The target is the iron donor protein CyaY from Pseudomonadota, and the binder is a nanobody, numbered sequentially along its chain.

Target sequence: MSENNFDLIAENAIQAIMDKMENAEGAEDMELDLINGVLQAGFEDGSKIIINKQSPARQIWLASPLGPAHFSFDAESQSWRDDRSGEVLERVLERAMSQKLGTTIRLD

Starting binder, the first parent sequence: QVQLVESGGGLVQAGGSLRLSCAASGSTSNIIAMGWYRQAPGKQRELVAVIWVGGTTYYADSVEGRSTISSDNAKNTVYLQLSSLKPEDTAVYYCNAVKWDVGSGYPLGEYWGQGTQVTVSS

Structure prediction before any mutation:
Amino acid sequence: MSENNFDLIAENAIQAIMDKMENAEGAEDMELDLINGVLQAGFEDGSKIIINKQSPARQIWLASPLGPAHFSFDAESQSWRDDRSGEVLERVLERAMSQKLGTTIRLD
Amino acid sequence: QVQLVESGGGLVQAGGSLRLSCAASGSTSNIIAMGWYRQAPGKQRELVAVIWVGGTTYYADSVEGRSTISSDNAKNTVYLQLSSLKPEDTAVYYCNAVKWDVGSGYPLGEYWGQGTQVTVSS
């Protein structure tokens, strides 16, 4: 995947994730920002979720209270998958948000 | 580049305690979190505990109530105190550090130690 093609796909994916997180039922106490391609969610205890592209690696990188994760785009499933576990990015986010907010969060 | 050196592993009887240490050296600026993972034979590496630069901590369910993660920022060292150890805690324990440029939000890297063996005998 070319760097320009990756950047476009990753930026679109991060915007889509922003939209899902913003509209998630039960996530009203989370502060959410997308500024210069960096998606940040803040919680009352000062912890954060941070998502940004890592263009040299062709990955989306996540830092969350549950630990770091690196996601590569899988063209066959059209999903971003953890390079170790194969887990879909949205599922990892659901777990992190659910743990911090104390309720089950779904990202559609 | 960050180098992580774990210490404190070993053989311990069930019900016992261990204190693991992880010292970070090299380019340690922009470390926003350090943590401990473990991997038992035939299993995936799993998170044990993580501590953020602001002091917020998270613990996996399997060790909650039996573990404490702490940091000594002056030494760039994090500690994991494990107590009430069980045979199922037997694993190689790996230190992890994550660097992000806090000003730009750019992910700079993720770093791992070589691991330290913890063996809990019944």

Every structure and every binding effect described here is a computational prediction; no laboratory measurement was used.

Is the binder predicted to be worse than the parent sequence after Gly54 to Ser and Trp100 to Phe? Gly54, in CDR2, has no lasting contact with the target. Trp100, in CDR3, lies against the target's Ile50, Ile51, Asn52, Trp61, Leu62 and Ala63.

Yes, it is predicted to bind far worse, and the parent sequence stays. The model gives no trustworthy placement for the new side chains. The old contacts do not settle the cause: Phe keeps an aromatic ring, Gly54 touches little, and either mutation could be responsible.

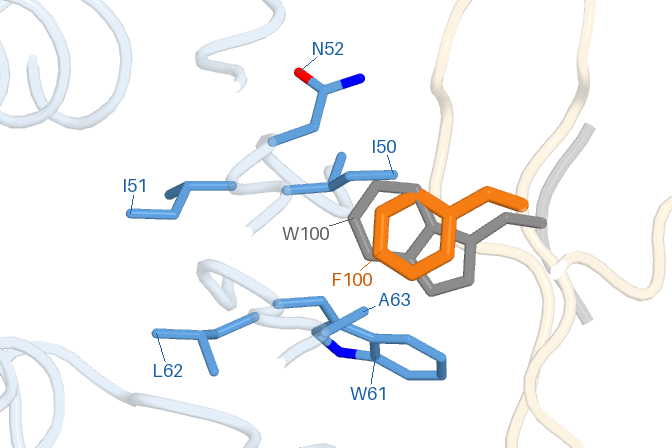
Trp100 to Phe, with the old side chain in gray, the new one in orange and the target's Ile50, Ile51, Asn52, Trp61, Leu62 and Ala63 in blue. Throughout, dashed lines are the polar contacts of just the one model drawn; the text counts only contacts that most of the models share.

Would the variant with Gly54 to Ser and Thr56 to Ser hurt the binder's predicted grip on CyaY? Both positions are in CDR2. Gly54 again has no steady partner, while Thr56 rests on the target's Ser47.

Yes, binding is predicted to weaken greatly, so neither mutation is kept. The new contacts cannot be read with confidence. Both changes are small, and the parent's contacts do not explain so large a loss.

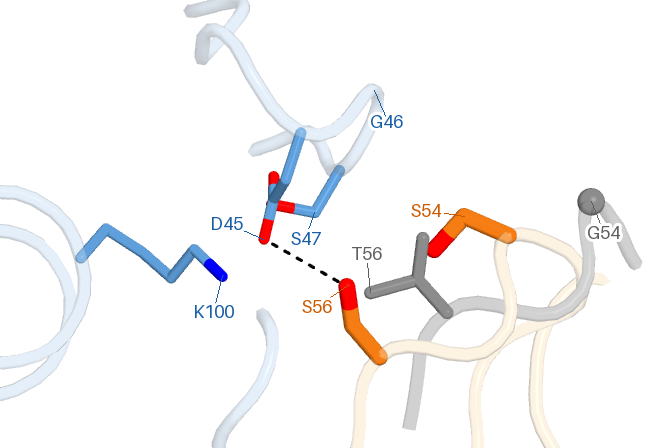
Thr56 to Ser and Gly54 to Ser, shown with the target's Asp45, Gly46, Ser47 and Lys100.

We are deciding which designs to keep: should the variant with Tyr58 to Phe and Gly109 to Arg be expected to bind worse than the parent sequence? Tyr58, in CDR2, contacts the target's Pro65, Leu66 and Gln99. Gly109, in CDR3, only grazes the target's Trp61.

Yes, much worse by prediction, and the parent sequence is unchanged. No reliable position emerges for either new residue. A long, charged Arg in place of Gly may be hard to accommodate, though the loss of Tyr58's hydroxyl could also contribute.

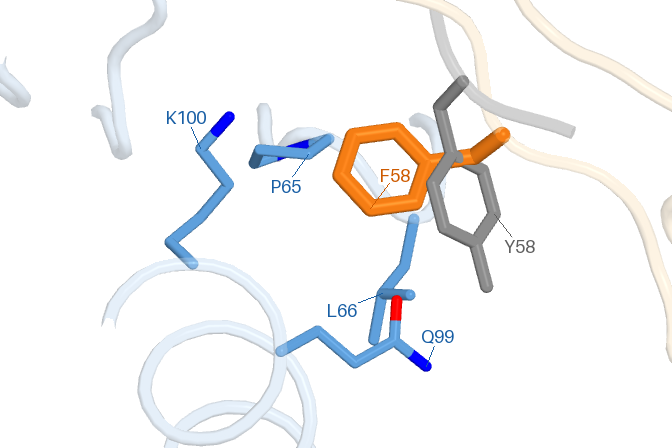
Tyr58 to Phe, shown with the target's Pro65, Leu66, Gln99 and Lys100.

What consequence do Val98 to Thr and Glu110 to Gln have for predicted binding? Both residues are in CDR3. Val98 sits against the target's Pro68; Glu110 contacts Pro68 and His70 and hydrogen-bonds to His70.

Binding is predicted to become much weaker, and both mutations are dropped. The variant's own contacts remain uncertain. Gln lacks Glu's negative charge and Thr is more polar than Val, so either swap may suit this patch less well; the pair does not separate them.

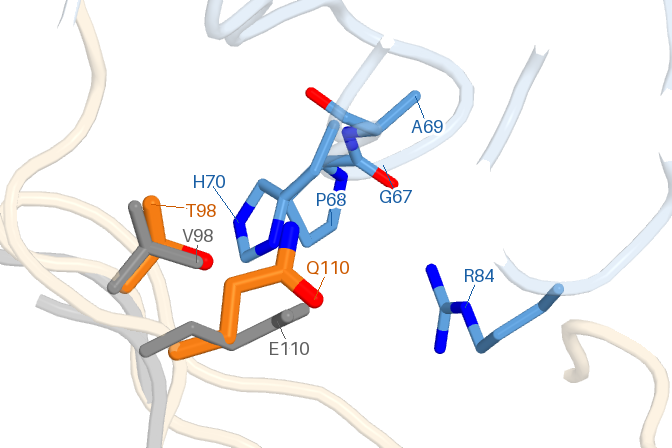
Glu110 to Gln and Val98 to Thr, laid onto the earlier design's pose, with the target's Gly67, Pro68, Ala69, His70 and Arg84.

Gain, loss or no change in predicted binding from Tyr58 to Leu and Leu108 to Phe? Tyr58 is the CDR2 residue that covers the target's Pro65, Leu66 and Gln99. Leu108, in CDR3, makes slight contact with the target's Trp61.

Loss, and a large one by prediction; the parent sequence stands. The model cannot place the new side chains dependably. Leu has neither the aromatic ring nor the hydroxyl of Tyr, which may matter at position 58, but the Phe at 108 is not cleared.

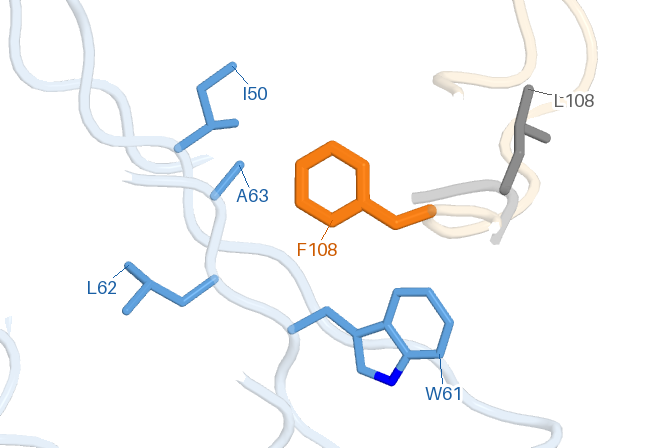
Leu108 to Phe, laid onto the earlier design's pose, with the target's Ile50, Trp61, Leu62 and Ala63.

Is the binder predicted to be worse than the parent sequence after Trp100 to Phe and Pro107 to Arg? Trp100 covers the target's stretch from Ile50 to Asn52 and from Trp61 to Ala63. Pro107, also in CDR3, lies against the target's Asn52, Gln54 and Trp61.

Yes, it is predicted to bind worse, so the parent sequence is retained. Where the new residues settle is unclear. One plausible factor is that Arg replaces a compact, nonpolar residue with a long, charged one; the part played by Phe100 cannot be separated.

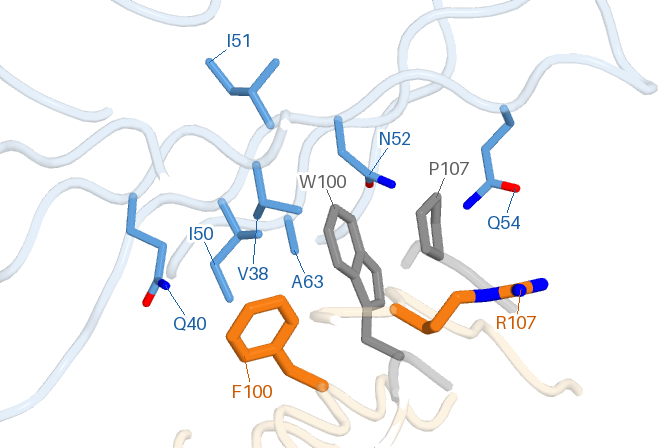
Trp100 to Phe and Pro107 to Arg, shown with the target's Val38, Gln40, Ile50, Ile51, Asn52, Gln54 and Ala63.

Would Tyr58 to Phe together with Pro107 to Ser hurt the predicted grip on the target? Tyr58 contacts the target's Pro65, Leu66 and Gln99 from CDR2, and Pro107 contacts Asn52, Gln54 and Trp61 from CDR3.

Yes, it is predicted to weaken binding severely, and neither mutation is carried forward. The resulting contacts are too uncertain to describe. Ser is smaller and more polar than Pro, so it may cover less of Trp61, but Tyr58 changes at the same time.

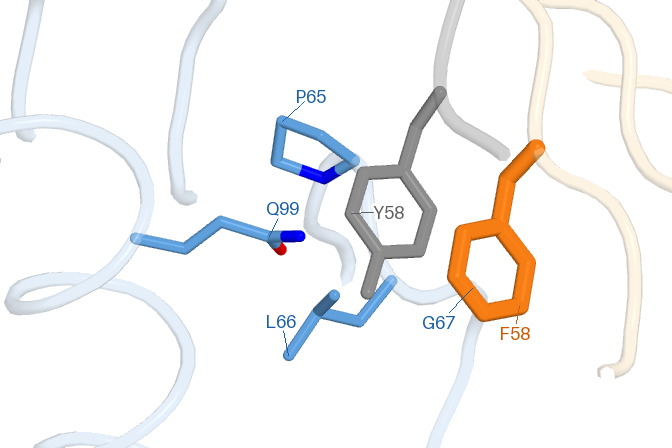
Tyr58 to Phe, shown with the target's Pro65, Leu66, Gly67 and Gln99.

Again choosing what to keep, should we expect the variant with Ser104 to Arg and Pro107 to Arg to bind worse than the parent sequence? Both positions are in CDR3. Ser104 has only a faint contact with the target's Val38, whereas Pro107 rests on Asn52, Gln54 and Trp61.

Yes, far worse by prediction, so the parent sequence remains. Neither Arg gets a dependable placement. Two bulky positive charges beside partly nonpolar surface are a likely burden, though the variant does not show which one costs more.

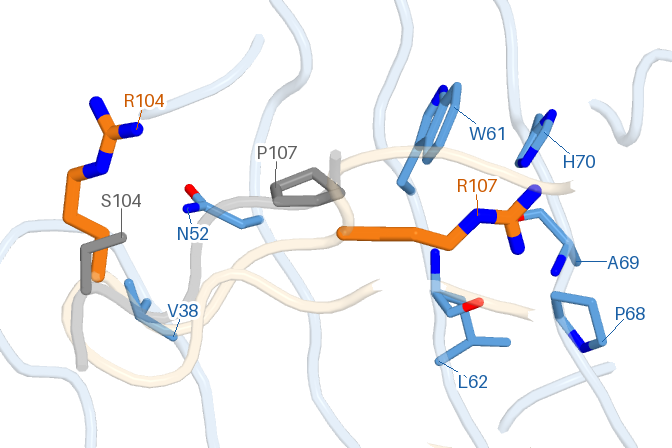
Pro107 to Arg and Ser104 to Arg, laid onto the earlier design's pose, with the target's Val38, Asn52, Trp61, Leu62, Pro68, Ala69 and His70.

What happens to predicted binding with Asn96 to Ser and Pro107 to Trp? Asn96, in CDR3, touches the target's Pro68 only lightly. Pro107 makes the firmer contacts, with Asn52, Gln54 and Trp61.

Binding is predicted to become much weaker, and the parent sequence is kept. The model offers no settled view of the new contacts. Trp is aromatic but far larger than Pro, so crowding is a reasonable suspicion, with Asn96 to Ser as a possible contributor.

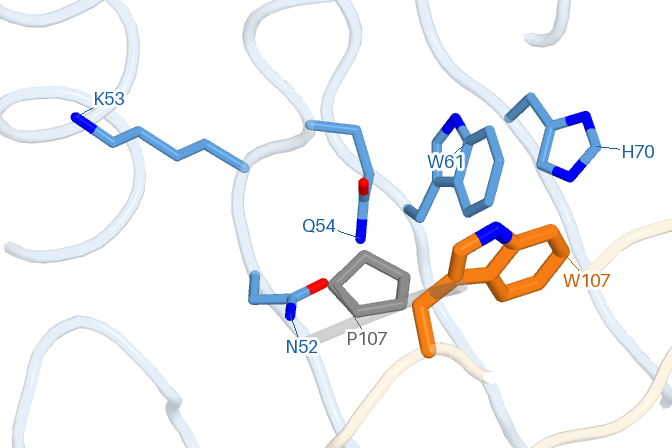
Pro107 to Trp, shown with the target's Asn52, Lys53, Gln54, Trp61 and His70.

Gain, loss or no change in predicted binding from Thr56 to Ser and Leu108 to Val? Thr56 rests on the target's Ser47 from CDR2, while Leu108 lightly meets Trp61 from CDR3.

Loss, again large by prediction, and both mutations are set aside. No firm contacts can be assigned to Ser56 or Val108. Both replacements are slightly smaller than the originals, but the modest contacts they affect do not account for the size of the drop.

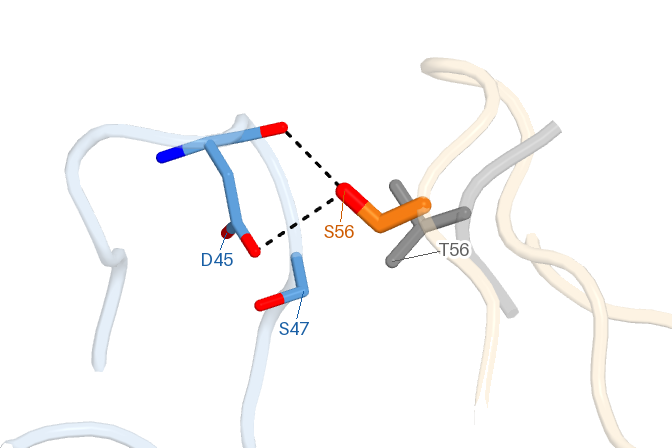
Thr56 to Ser, shown with the target's Asp45 and Ser47.

Is the binder predicted to be worse than the parent sequence after Val98 to Tyr and Trp100 to Val? In CDR3, Val98 sits against the target's Pro68, and Trp100 spreads over Ile50, Ile51, Asn52, Trp61, Leu62 and Ala63.

Yes, it is predicted to be far worse, and the parent sequence holds. The new arrangement is not reliably modelled. Val has no aromatic ring and much less surface than Trp, which may leave this broad patch poorly covered; the larger Tyr98 may also interfere.

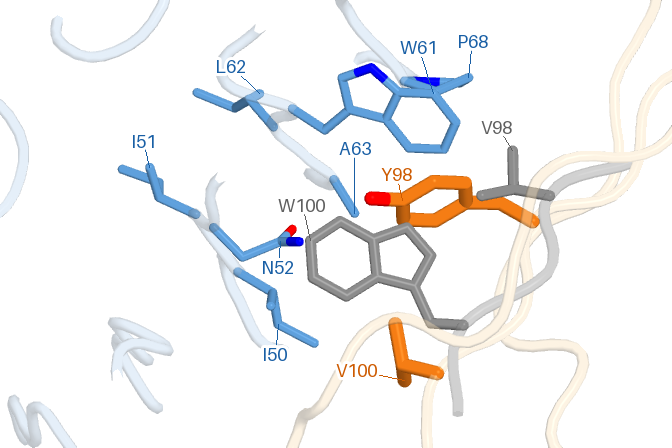
Trp100 to Val and Val98 to Tyr, shown with the target's Ile50, Ile51, Asn52, Trp61, Leu62, Ala63 and Pro68.

Would Tyr58 to Phe with Pro107 to Ala hurt the predicted grip on CyaY? Tyr58 touches the target's Pro65, Leu66 and Gln99; Pro107 touches Asn52, Gln54 and Trp61.

Yes, it is predicted to weaken binding greatly, so both original residues stay. The variant's contacts cannot be trusted. Ala is nonpolar like Pro but smaller, so lost contact surface is one possible reason, and the missing Tyr58 hydroxyl is another.

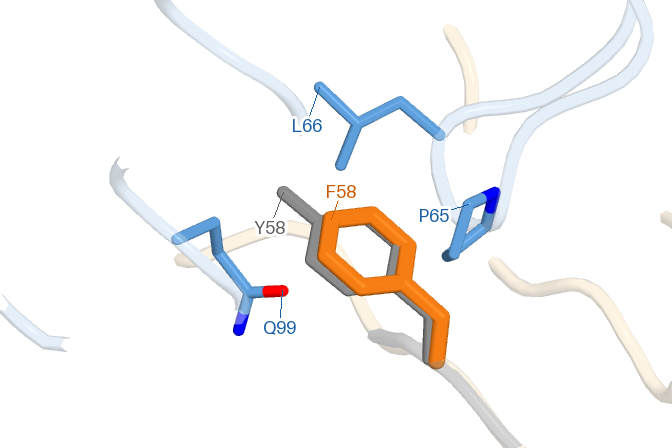
Tyr58 to Phe, laid onto the earlier design's pose, with the target's Pro65, Leu66 and Gln99.

For the next decision, should the variant with Ser104 to Ile and Tyr106 to Ala be expected to bind worse than the parent sequence? Both residues are in CDR3. Ser104 just reaches the target's Val38, and Tyr106 has light contacts along the target from Asn52 to Pro56.

Yes, much worse by prediction, and neither mutation is adopted. The model leaves both new side chains without a secure position. Ala removes both the ring and the hydroxyl of Tyr106, a likely loss along this strand, though Ile104 may share the blame.

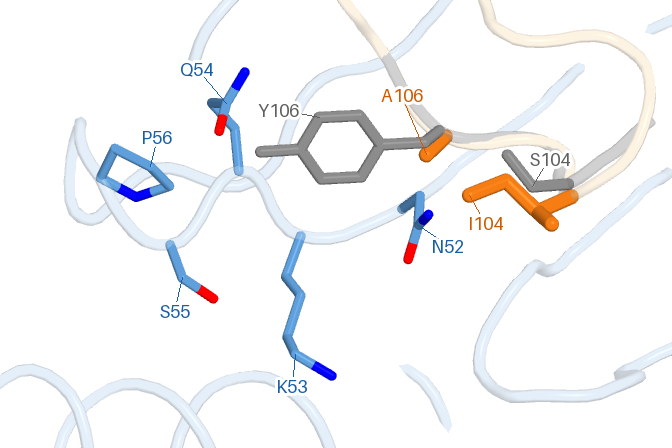
Tyr106 to Ala and Ser104 to Ile, shown with the target's Asn52, Lys53, Gln54, Ser55 and Pro56.

What consequence do Ala33 to Leu and Thr56 to Ser have for predicted binding? Ala33, in CDR1, has no steady target contact. Thr56, in CDR2, rests on the target's Ser47.

Binding is predicted to become much stronger, so both mutations enter the new parent sequence. Leu33 now lightly touches the target's Ala63, Ser64, Gly67 and Pro68, and Ser56 hydrogen-bonds to Asp45. Elsewhere, the binder's Tyr106 gains a hydrogen bond to Gln54, while Trp52 gives up Ala63 and Tyr58 gives up Pro65. Leu's larger nonpolar side chain may help, but the pair does not isolate it from Ser56.

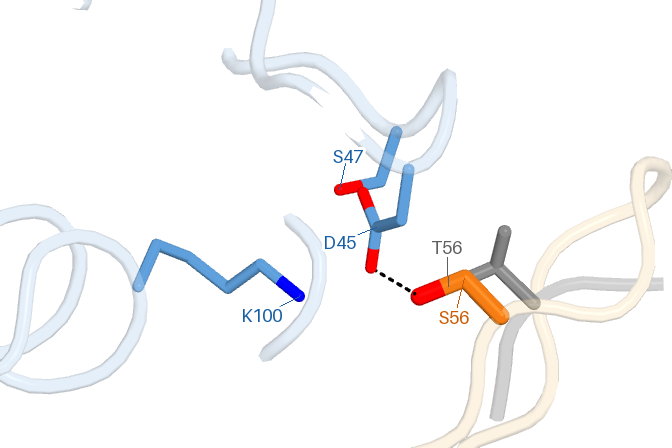
Thr56 to Ser, shown with the target's Asp45, Ser47 and Lys100.

Gain, loss or no change in predicted binding when this new parent sequence takes Val50 to Tyr and Ser56 to Arg? Both are CDR2 positions. Val50 brushes the target's Pro65, Leu66 and Gly67, and Ser56 hydrogen-bonds to Asp45.

Loss, and a large one by prediction; Val50 and Ser56 stay. Here the new contacts are visible. Tyr50 hydrogen-bonds to the backbone of the target's Ser64 and Pro65 and rests on Pro65 and Gly67. Arg56 hydrogen-bonds to the backbone of Asp45 and lies against Gly46 and Ser47. Trp52 regains Ala63 and Tyr58 regains Pro65, but Trp52 loses Lys48, Tyr106 loses its hydrogen bond to Gln54, and Glu110 loses Pro68. With clear gains beside these losses, the contacts alone do not explain the result.

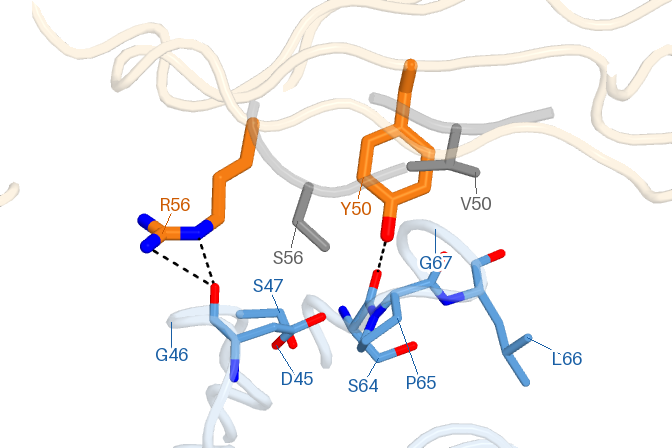
Val50 to Tyr and Ser56 to Arg, shown with the target's Asp45, Gly46, Ser47, Ser64, Pro65, Leu66 and Gly67.

Is the binder predicted to be worse than the parent sequence after Ser56 to Arg and Glu110 to Phe? Ser56 hydrogen-bonds to the target's Asp45. Glu110 touches Pro68 and His70, hydrogen-bonds to His70 and forms a salt bridge with Arg84.

Yes, it is predicted to bind far worse, and the parent sequence is unchanged. The new contacts are not dependably resolved. Phe has no charge with which to replace the salt bridge, a probable part of the loss, but Arg56 changes alongside it.

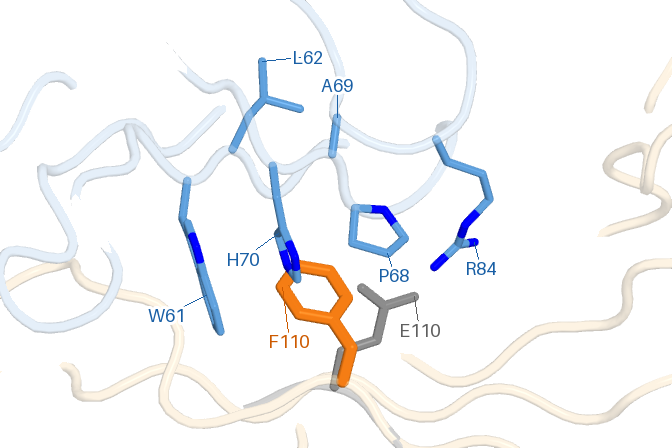
Glu110 to Phe, laid onto the earlier design's pose, with the target's Trp61, Leu62, Pro68, Ala69, His70 and Arg84.

Would Trp100 to Phe with Leu108 to Ile hurt the predicted grip of the current parent sequence? Trp100 covers the target's Ile50, Ile51, Asn52, Trp61, Leu62 and Ala63, while Leu108 only skims Trp61.

No, it is predicted to improve binding, and both mutations are carried forward. Phe100 keeps Ile50, Trp61 and Ala63, and Ile108 lightly touches Gln54 and Trp61. Trp52 regains Ala63, while Glu110 loses Pro68. The smaller Phe may relieve some crowding, but the same mutation sits in two losing pairs on the earlier parent sequence, so its value seems to depend on its surroundings.

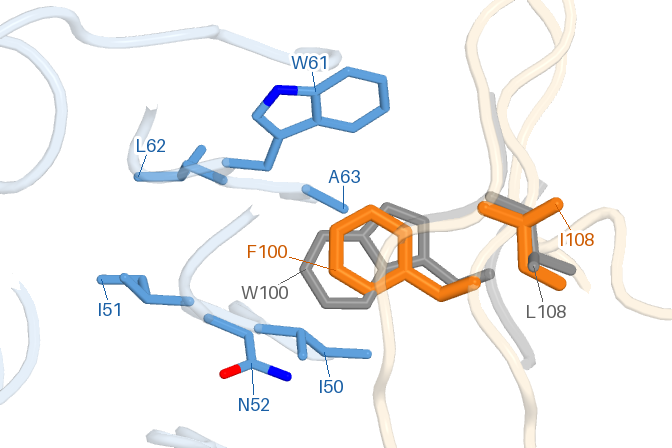
Trp100 to Phe and Leu108 to Ile, shown with the target's Ile50, Ile51, Asn52, Trp61, Leu62 and Ala63.

This last variant is the best design overall, predicted to bind far better than the starting binder. It carries Ala33 to Leu, Thr56 to Ser, Trp100 to Phe and Leu108 to Ile.

Final binder: QVQLVESGGGLVQAGGSLRLSCAASGSTSNIILMGWYRQAPGKQRELVAVIWVGGSTYYADSVEGRSTISSDNAKNTVYLQLSSLKPEDTAVYYCNAVKFDVGSGYPIGEYWGQGTQVTVSS

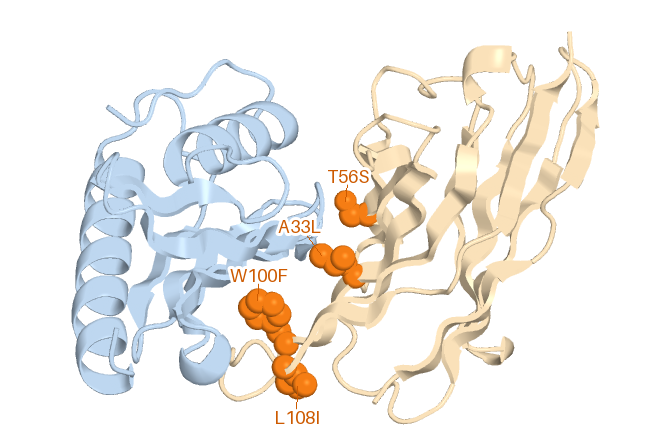
The whole final complex, with the target in pale blue, the binder in pale orange and the side chains that differ from the start as orange spheres.

What, then, does this face of CyaY want from a binder? The predictions favor an aromatic residue at 100 against the target's Ile50, Trp61 and Ala63. Trp serves in the starting design and Phe in the final one, while the only non-aromatic residue tried, Val, appears in a losing pair. They also favor Pro at 107, beside Asn52, Gln54 and Trp61: Arg, Ser, Ala and Trp all appear only in losing variants, though always with a second mutation.

Around the target's Leu66 and Gln99, Tyr58 is the safer choice, since Phe and Leu are found only in losing pairs. An acidic Glu110 suits His70, and a small nonpolar Val98 suits Pro68; the replacements tried at each fare badly, again never alone. Tyr106 is worth keeping for its predicted hydrogen bond to Gln54.

In CDR1 and CDR2, Leu33 beside Gly67 and Ser56 near Asp45 and Lys100 belong to the favored combination. Ser56 also occurs in losing pairs without Leu33, so it is no dependable gain by itself. What to avoid is bulk or positive charge at 107, Arg at 56, and the assumption that more contacts mean stronger binding: the variant with Tyr50 and Arg56 gains several and is still predicted to be far worse.